Interviewer: The target is a response regulator from Azospirillum.

Target sequence: MERAVPPSVHIIIAEDEALAVMALQEALERAGYRVTVTHNGLRALDAERHDPADVLLTDLCMPQLGGAELIRQIRARRPGLPVVVMTGSPPPGGKDELQAQDPGQMEILIKPLDPANVVRTITTILTISS

Starting minibinder sequence: NVARRARALRELEAMFEEVVRTGSEELSREFEKKIVEDARETRRLIKESRDPEEKEALRRILFSMVYLYQRFMQWVKRRQ

The two are predicted to dock like this:
């Protein structure tokens, strides 16, 4: 069991690029969030199954399981799970293309990312989704 | 530590400008290697520091390095 007392908001990061993960983890932990880092979609699915997330923070282009498919599979089990998407190449249809009948909150952040903006986005999405 | 990491960031910024100006593939590979190494070192120093003000200054440097790396990756993608 990874969770400790007091319970912290848990964020799972799915991102295969090591430098991006490094900065995101540092910024989110500084902000008080508990962070689980995974480097592909299959690992993110497994991690969420064992230690439920309050927010999924995911890239779209990853090996093993891409971000769009990760979102679809996680939300099948966790309807409404808030998702923050990080991408350098947003889909032409924007959120709607990724959201596709999913009921949860979603925000898309366009790379390059400012870690402070990622923290603000997560804080906002948690407030809206509570 | 802060001064050394700030100097490393300035060197990376200058190197990126030269990468973009010349389009050199060799310099691009050197830049990518250096920025990864410099970011990792900076994060290590953040974890080791016991001074909150030093940690924050190092964090700003780390975030700037990673932001620069993202710009580099976008530049690489646009050339393809």
């Amino acid at each position: 069991m990874e969770r400790a007392v007091p319970p912290s908001v848990h964020i799972i990061i799915a991102e295969d690029e090591a430098l991006a993960v490094m900065a995101l983890q540092e910024a989110l932990e500084r902000a008080g969030y508990r962070v689980t880092v995974t480097h592909n979609g299959l690992r993110a699915l497994d991690a969420e199954r064992h230690d439920p997330a309050d927010v999924l923070l995911t890239d779209l282009c990853m090996p093993q399981l891409g971000g769009a498919e990760l979102i679809r599979q996680i939300r099948a089990r966790r309807p409404g799970l808030p998702v923050v998407v990080m991408t350098g190449s947003p889909p032409p249809g924007g959120k709607d293309e990724l959201q596709a009948q999913d009921p949860g909150q979603m925000e898309i952040l366009i790379k390059p990312l400012d870690p402070a903006n990622v923290v603000r986005t997560i804080t906002t999405i948690l407030t809206i989704s509570s | 530590n802060v001064a050394r990491r700030a100097r490393a960031l300035r060197e990376l910024e200058a190197m990126f400008e030269e990468v973009v100006r010349t389009g050199s593939e060799e310099l691009s590979r050197e830049f990518e290697k250096k920025i990864v190494e410099d970011a990792r070192e900076t994060r290590r120093l953040i974890k080791e520091s016991r001074d909150p003000e030093e940690k924050e200054a190092l964090r700003r440097i780390l975030f700037s390095m990673v932001y620069l790396y993202q710009r580099f990756m976008q530049w690489v993608k646009r050339r393809q």

Designer: All the structures and binding effects discussed here are computed predictions, and none is a measurement.

Interviewer: With the starting binder as the template, does A39L compromise recognition of the target?

Designer: Yes, predicted recognition is severely compromised. A39, on the binder's second helix, rests against target L19, and with leucine no reliable bound arrangement emerges. The space probably cannot take a larger side chain.

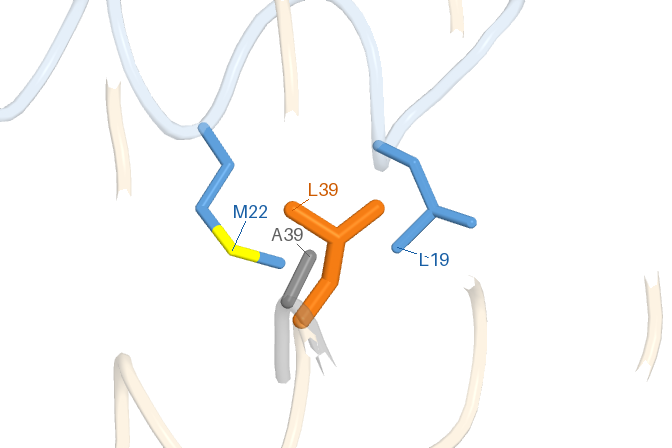
A39L near target L19 and M22, with the old side chain gray, the new one orange and target residues blue. Each close-up shows one of several predicted models, with close polar atoms joined by dashes; the discussion ignores those that don't recur across predictions.

Interviewer: Is F63M a gain-of-affinity change?

Designer: No, it reduces predicted affinity. F63, on the binder's third helix, lies across target A23, E26, A27 and P115. Methionine keeps only A23 and P115, and elsewhere binder K47 loses its salt bridge to target E26 and binder Y69 leaves target E17. A broad ring seems to cover this patch better than a flexible chain.

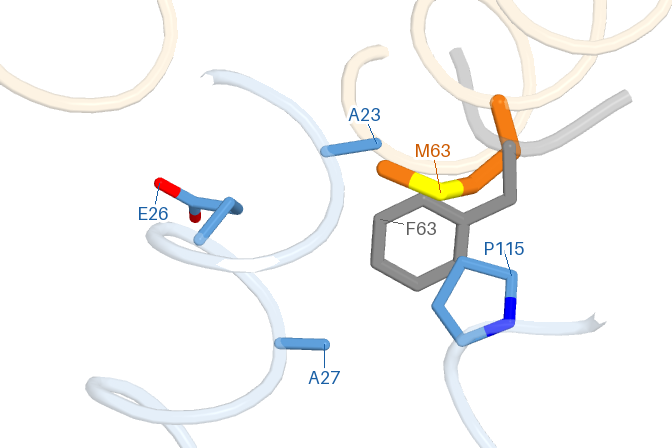
F63M with target A23, E26, A27 and P115.

Interviewer: Is the Y67V variant worse at binding than the template?

Designer: Yes, it is predicted to be far worse. Y67, on the third helix, leans on the target loop at P112 and L113. Valine makes no lasting contact, presumably being too short. Binder F63 also loses target A27, and binder K47 its bridge to target E26.

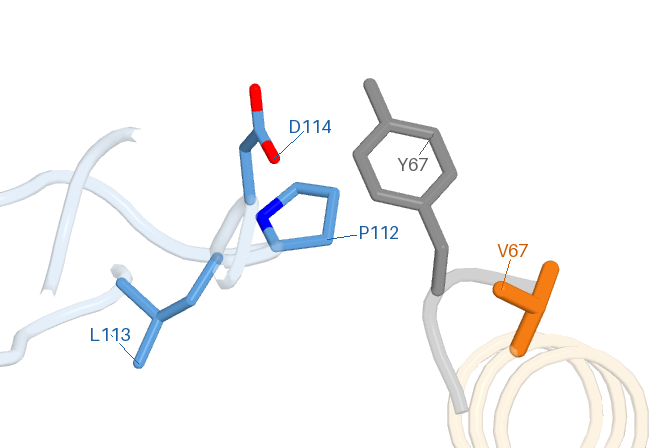
Y67V with target P112, L113 and D114.

Interviewer: Is V36W with Y67M better, worse or the same as the template?

Designer: Far worse, in the prediction. Binder V36 touches target L19 and binder Y67 the target loop, but the variant cannot be placed with confidence. Crowding by tryptophan, loss of the tyrosine ring, or both could be responsible.

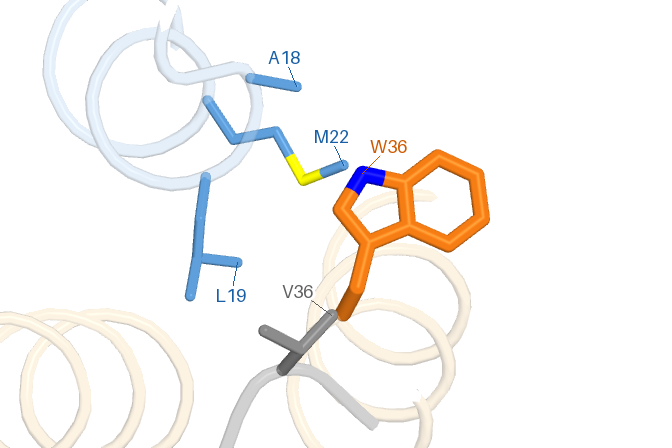
V36W with target A18, L19 and M22.

Interviewer: Does R71A compromise recognition?

Designer: Yes, modelled recognition suffers. R71, on the third helix, only grazes target P112, and alanine has no stable contact. So faint a touch does not readily explain the loss.

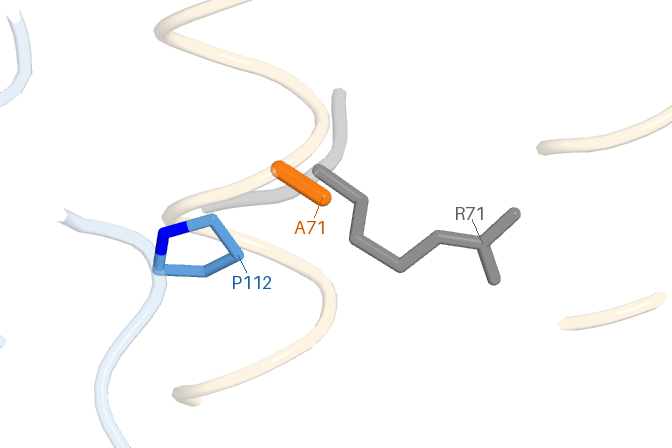
R71A with target P112.

Interviewer: Does R59Q raise affinity?

Designer: No, computed affinity falls. Binder R59 lies against target E26 and R30, forming a salt bridge with the first despite sharing the second's positive charge. Glutamine hydrogen-bonds to R30 but gives up E26, which binder F63 also stops touching. The bridge appears to be worth more than relief from repulsion.

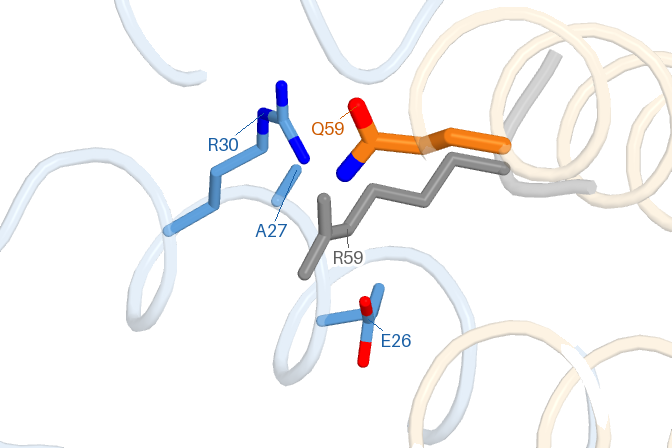
R59Q with target E26, A27 and R30.

Interviewer: Is the variant with E56D and Y69F worse than the template?

Designer: No, it is predicted to bind better, and it becomes the template. On the third helix, the shorter D56 keeps the salt bridge to target R30, while F69 meets target E17 and L19 without the hydroxyl. Binder R71 now settles against target P112, and binder K47 loses its bridge to target E29. Neither change can be credited separately.

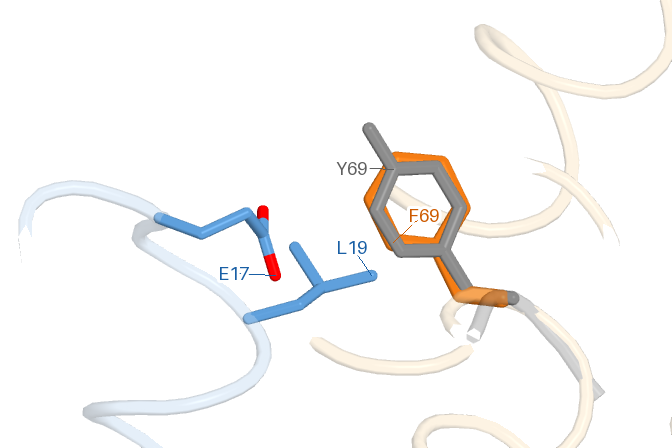
Y69F with target E17 and L19.

Interviewer: How does L62I with Y67I compare: better, worse or the same?

Designer: Predicted binding is far worse. Binder L62 sits beside the target helix and binder Y67 against the target loop, and with both isoleucines no convincing complex forms. That fits the earlier losses on removing the ring at 67, though branching near the backbone at 62 may also hurt.

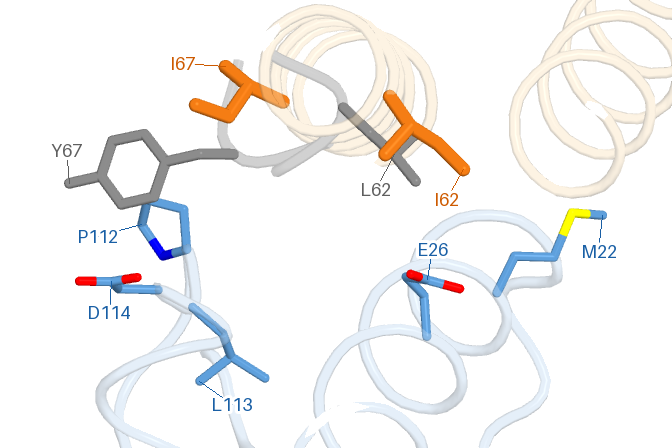
Y67I and L62I with target M22, E26, P112, L113 and D114.

Interviewer: Does R40L compromise recognition?

Designer: No, predicted recognition improves, and L40 joins the template. At this second-helix position, arginine and leucine both just brush target M22, so the contacts leave the gain unexplained. A nonpolar side chain may simply be a better neighbor for methionine.

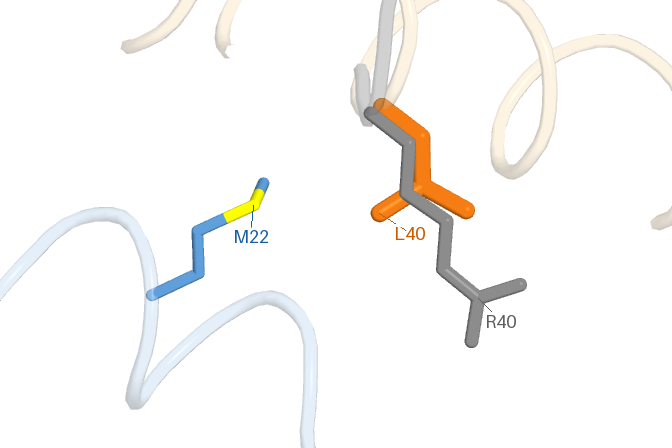
R40L with target M22.

Interviewer: Do A39G and D56E together bring a gain in affinity?

Designer: No, expected affinity drops sharply. Glycine hardly reaches target L19, and binder M73 loses target E17. The restored glutamate still bridges to target R30 and also lies against it. Glycine removes a methyl group and can loosen a helix, which makes it a plausible cause, but the pair does not isolate it.

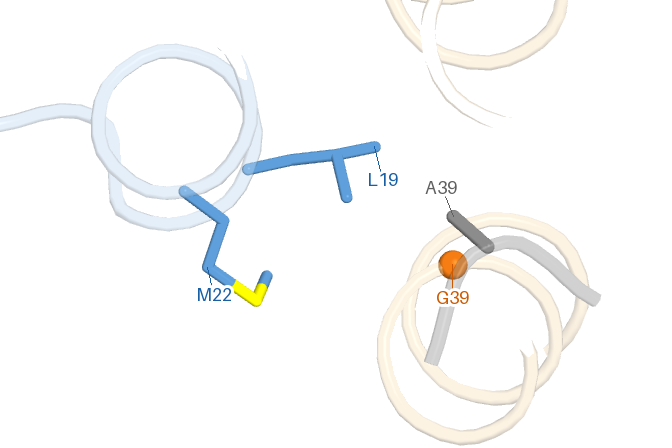
A39G with target L19 and M22.

Interviewer: Is the L62F variant worse at binding than the template?

Designer: No, it is predicted to be better, and F62 is carried forward. In the template, L62 on the third helix only skims target M22. Phenylalanine presses on both M22 and A23, and binder L40 gains contact with target L19. The larger ring probably fills nonpolar space that leucine leaves open.

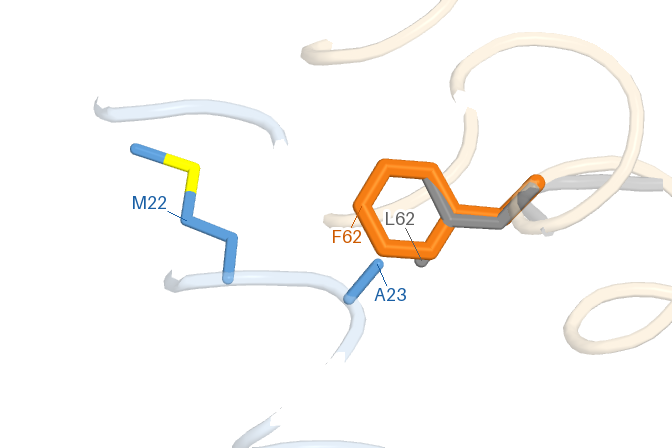
L62F with target M22 and A23.

Interviewer: Is V66A better, worse or the same?

Designer: About the same in predicted binding, so the template keeps valine. V66, on the third helix, sits against target L19 and A23, which alanine scarcely reaches. Binder L40 also loses target L19, and binder M73 target E17. These contacts appear dispensable here.

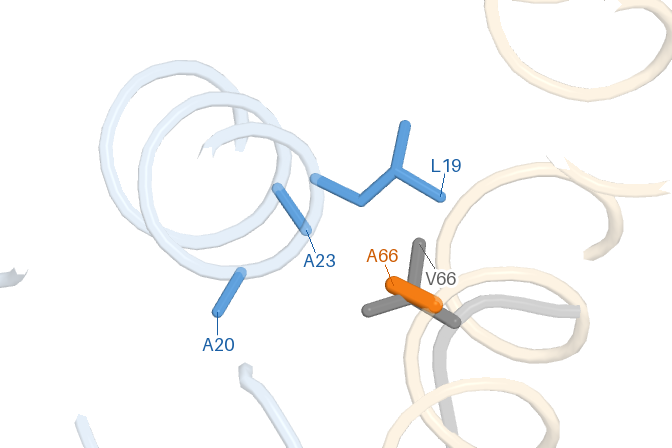
V66A with target L19, A20 and A23.

Interviewer: Does Y67F compromise recognition?

Designer: No, modelled recognition is essentially unaffected, and tyrosine stays. Phenylalanine covers target P112 and L113 just as tyrosine does. Set beside the valine result, this suggests that the ring matters and the hydroxyl adds little.

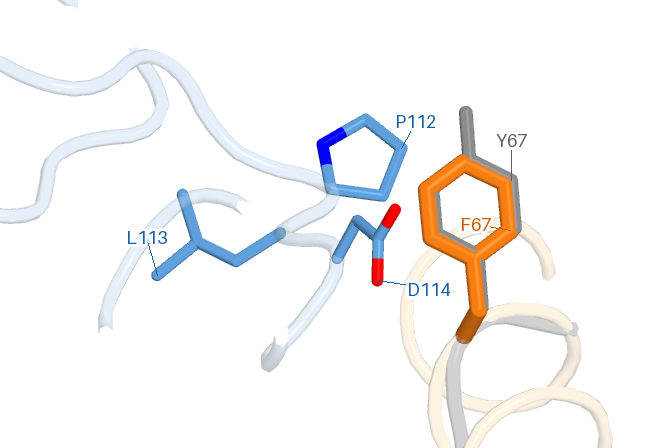
Y67F with target P112, L113 and D114.

Interviewer: Is N1M a gain-of-affinity change?

Designer: No, predicted affinity is about unchanged, and the change is not kept. This position is in a loop at the binder's amino terminus, where neither residue holds any contact with the target.

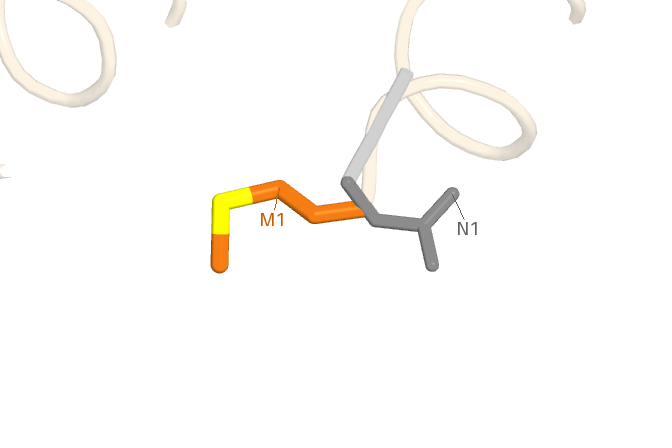
N1M, with no target residue near enough to be drawn.

Interviewer: Is the variant with F16Y and A39G worse than the template?

Designer: Yes, it is computed to be worse. Position 16, on the binder's first helix, has no lasting target contact with either ring. Glycine again nearly lets go of target L19, although binder R43 gains a salt bridge to target E26. Both glycine variants lose ground, which points toward alanine at 39, but each carries a second change.

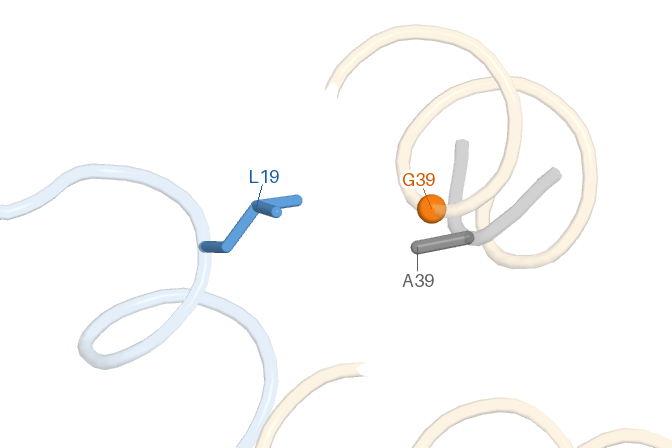
A39G with target L19.

Interviewer: On the present template, is F63M better, worse or the same?

Designer: Far worse, by prediction. Binder F63 still spans target A23, E26, A27 and P115, and this time methionine leaves no dependable bound structure. The neighboring ring at binder position 62 apparently cannot stand in for it.

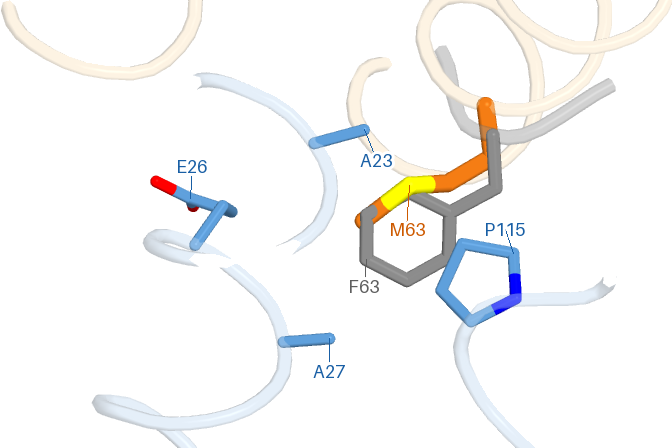
F63M with target A23, E26, A27 and P115.

Interviewer: Do R43H and V66A together compromise recognition?

Designer: No, predicted recognition is much the same, and the template stands. On the second helix, histidine keeps arginine's contact with target M22 and adds a hydrogen bond to target E26. Alanine draws back from target L19 and A23, with the same losses elsewhere as V66A alone, so histidine seems to be tolerated.

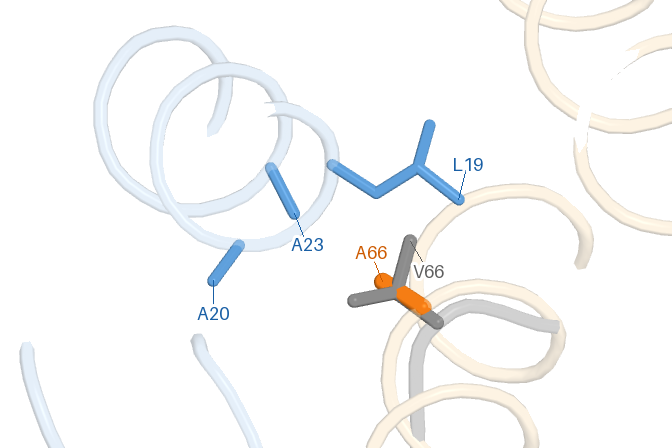
V66A with target L19, A20 and A23.

Interviewer: Does K47N with V66I increase affinity?

Designer: No, it greatly reduces predicted affinity. On the second helix, asparagine trades the salt bridge to target E26 for a glancing touch. Isoleucine still meets target L19 and A23, while binder V36 gains target L19 and binder M73 loses target E17. The missing charge, the extra bulk or both may be the cause.

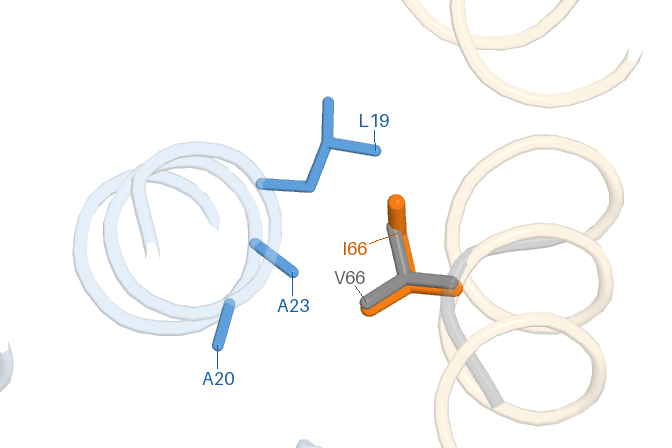
V66I with target L19, A20 and A23.

Interviewer: Is the R71K variant worse at binding than the template?

Designer: No, it is predicted to be roughly equivalent, and arginine stays. Both rest against target P112, so either long, positively charged side chain seems to serve.

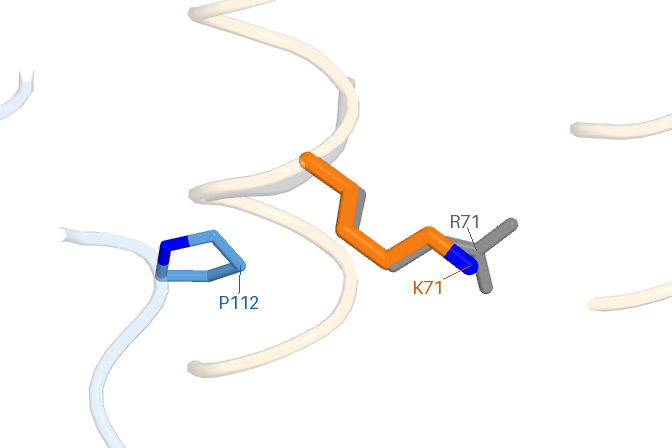
R71K with target P112.

Interviewer: Which design comes out best overall?

Designer: The template carrying R40L, E56D, L62F and Y69F. It is predicted to bind far better than the start, and its interface is modelled with confidence.

Its sequence is: NVARRARALRELEAMFEEVVRTGSEELSREFEKKIVEDALETRRLIKESRDPEEKDALRRIFFSMVYLFQRFMQWVKRRQ

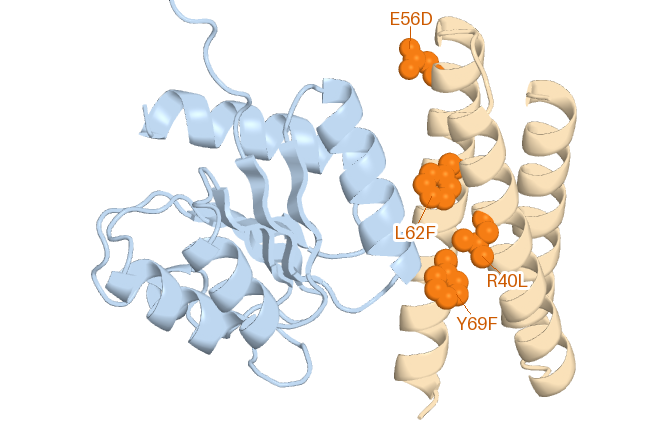
The whole final complex, with the target pale blue, the binder pale orange and side chains that differ from the start as orange spheres.

Interviewer: What does this target want from a binder?

Designer: The predictions favor aromatic rings along the binder's third helix: F63 across target A23, E26, A27 and P115, tyrosine or phenylalanine at 67 against target P112 and L113, and F62 on target M22 and A23. Around target L19 they favor a small alanine at binder position 39 and leucine at 40, with valine or alanine at 66. Binder F69 also sits there, and is favored as a pair with D56.

Around that core, the best design keeps salt bridges from binder K47 and R59 to target E26, and from binder D56 to target R30. Arginine or lysine suits binder position 71. Binder Q70 and Q74 hydrogen-bond to the backbone of target L113 and K111, respectively, though no round tests them.

The predictions argue against losing the rings at 63 or 67, placing leucine at 39, or swapping the arginines at 59 and 71 for glutamine and alanine. Glycine at 39 and the K47N and V66I pair also look best avoided, although that evidence comes only from combined changes.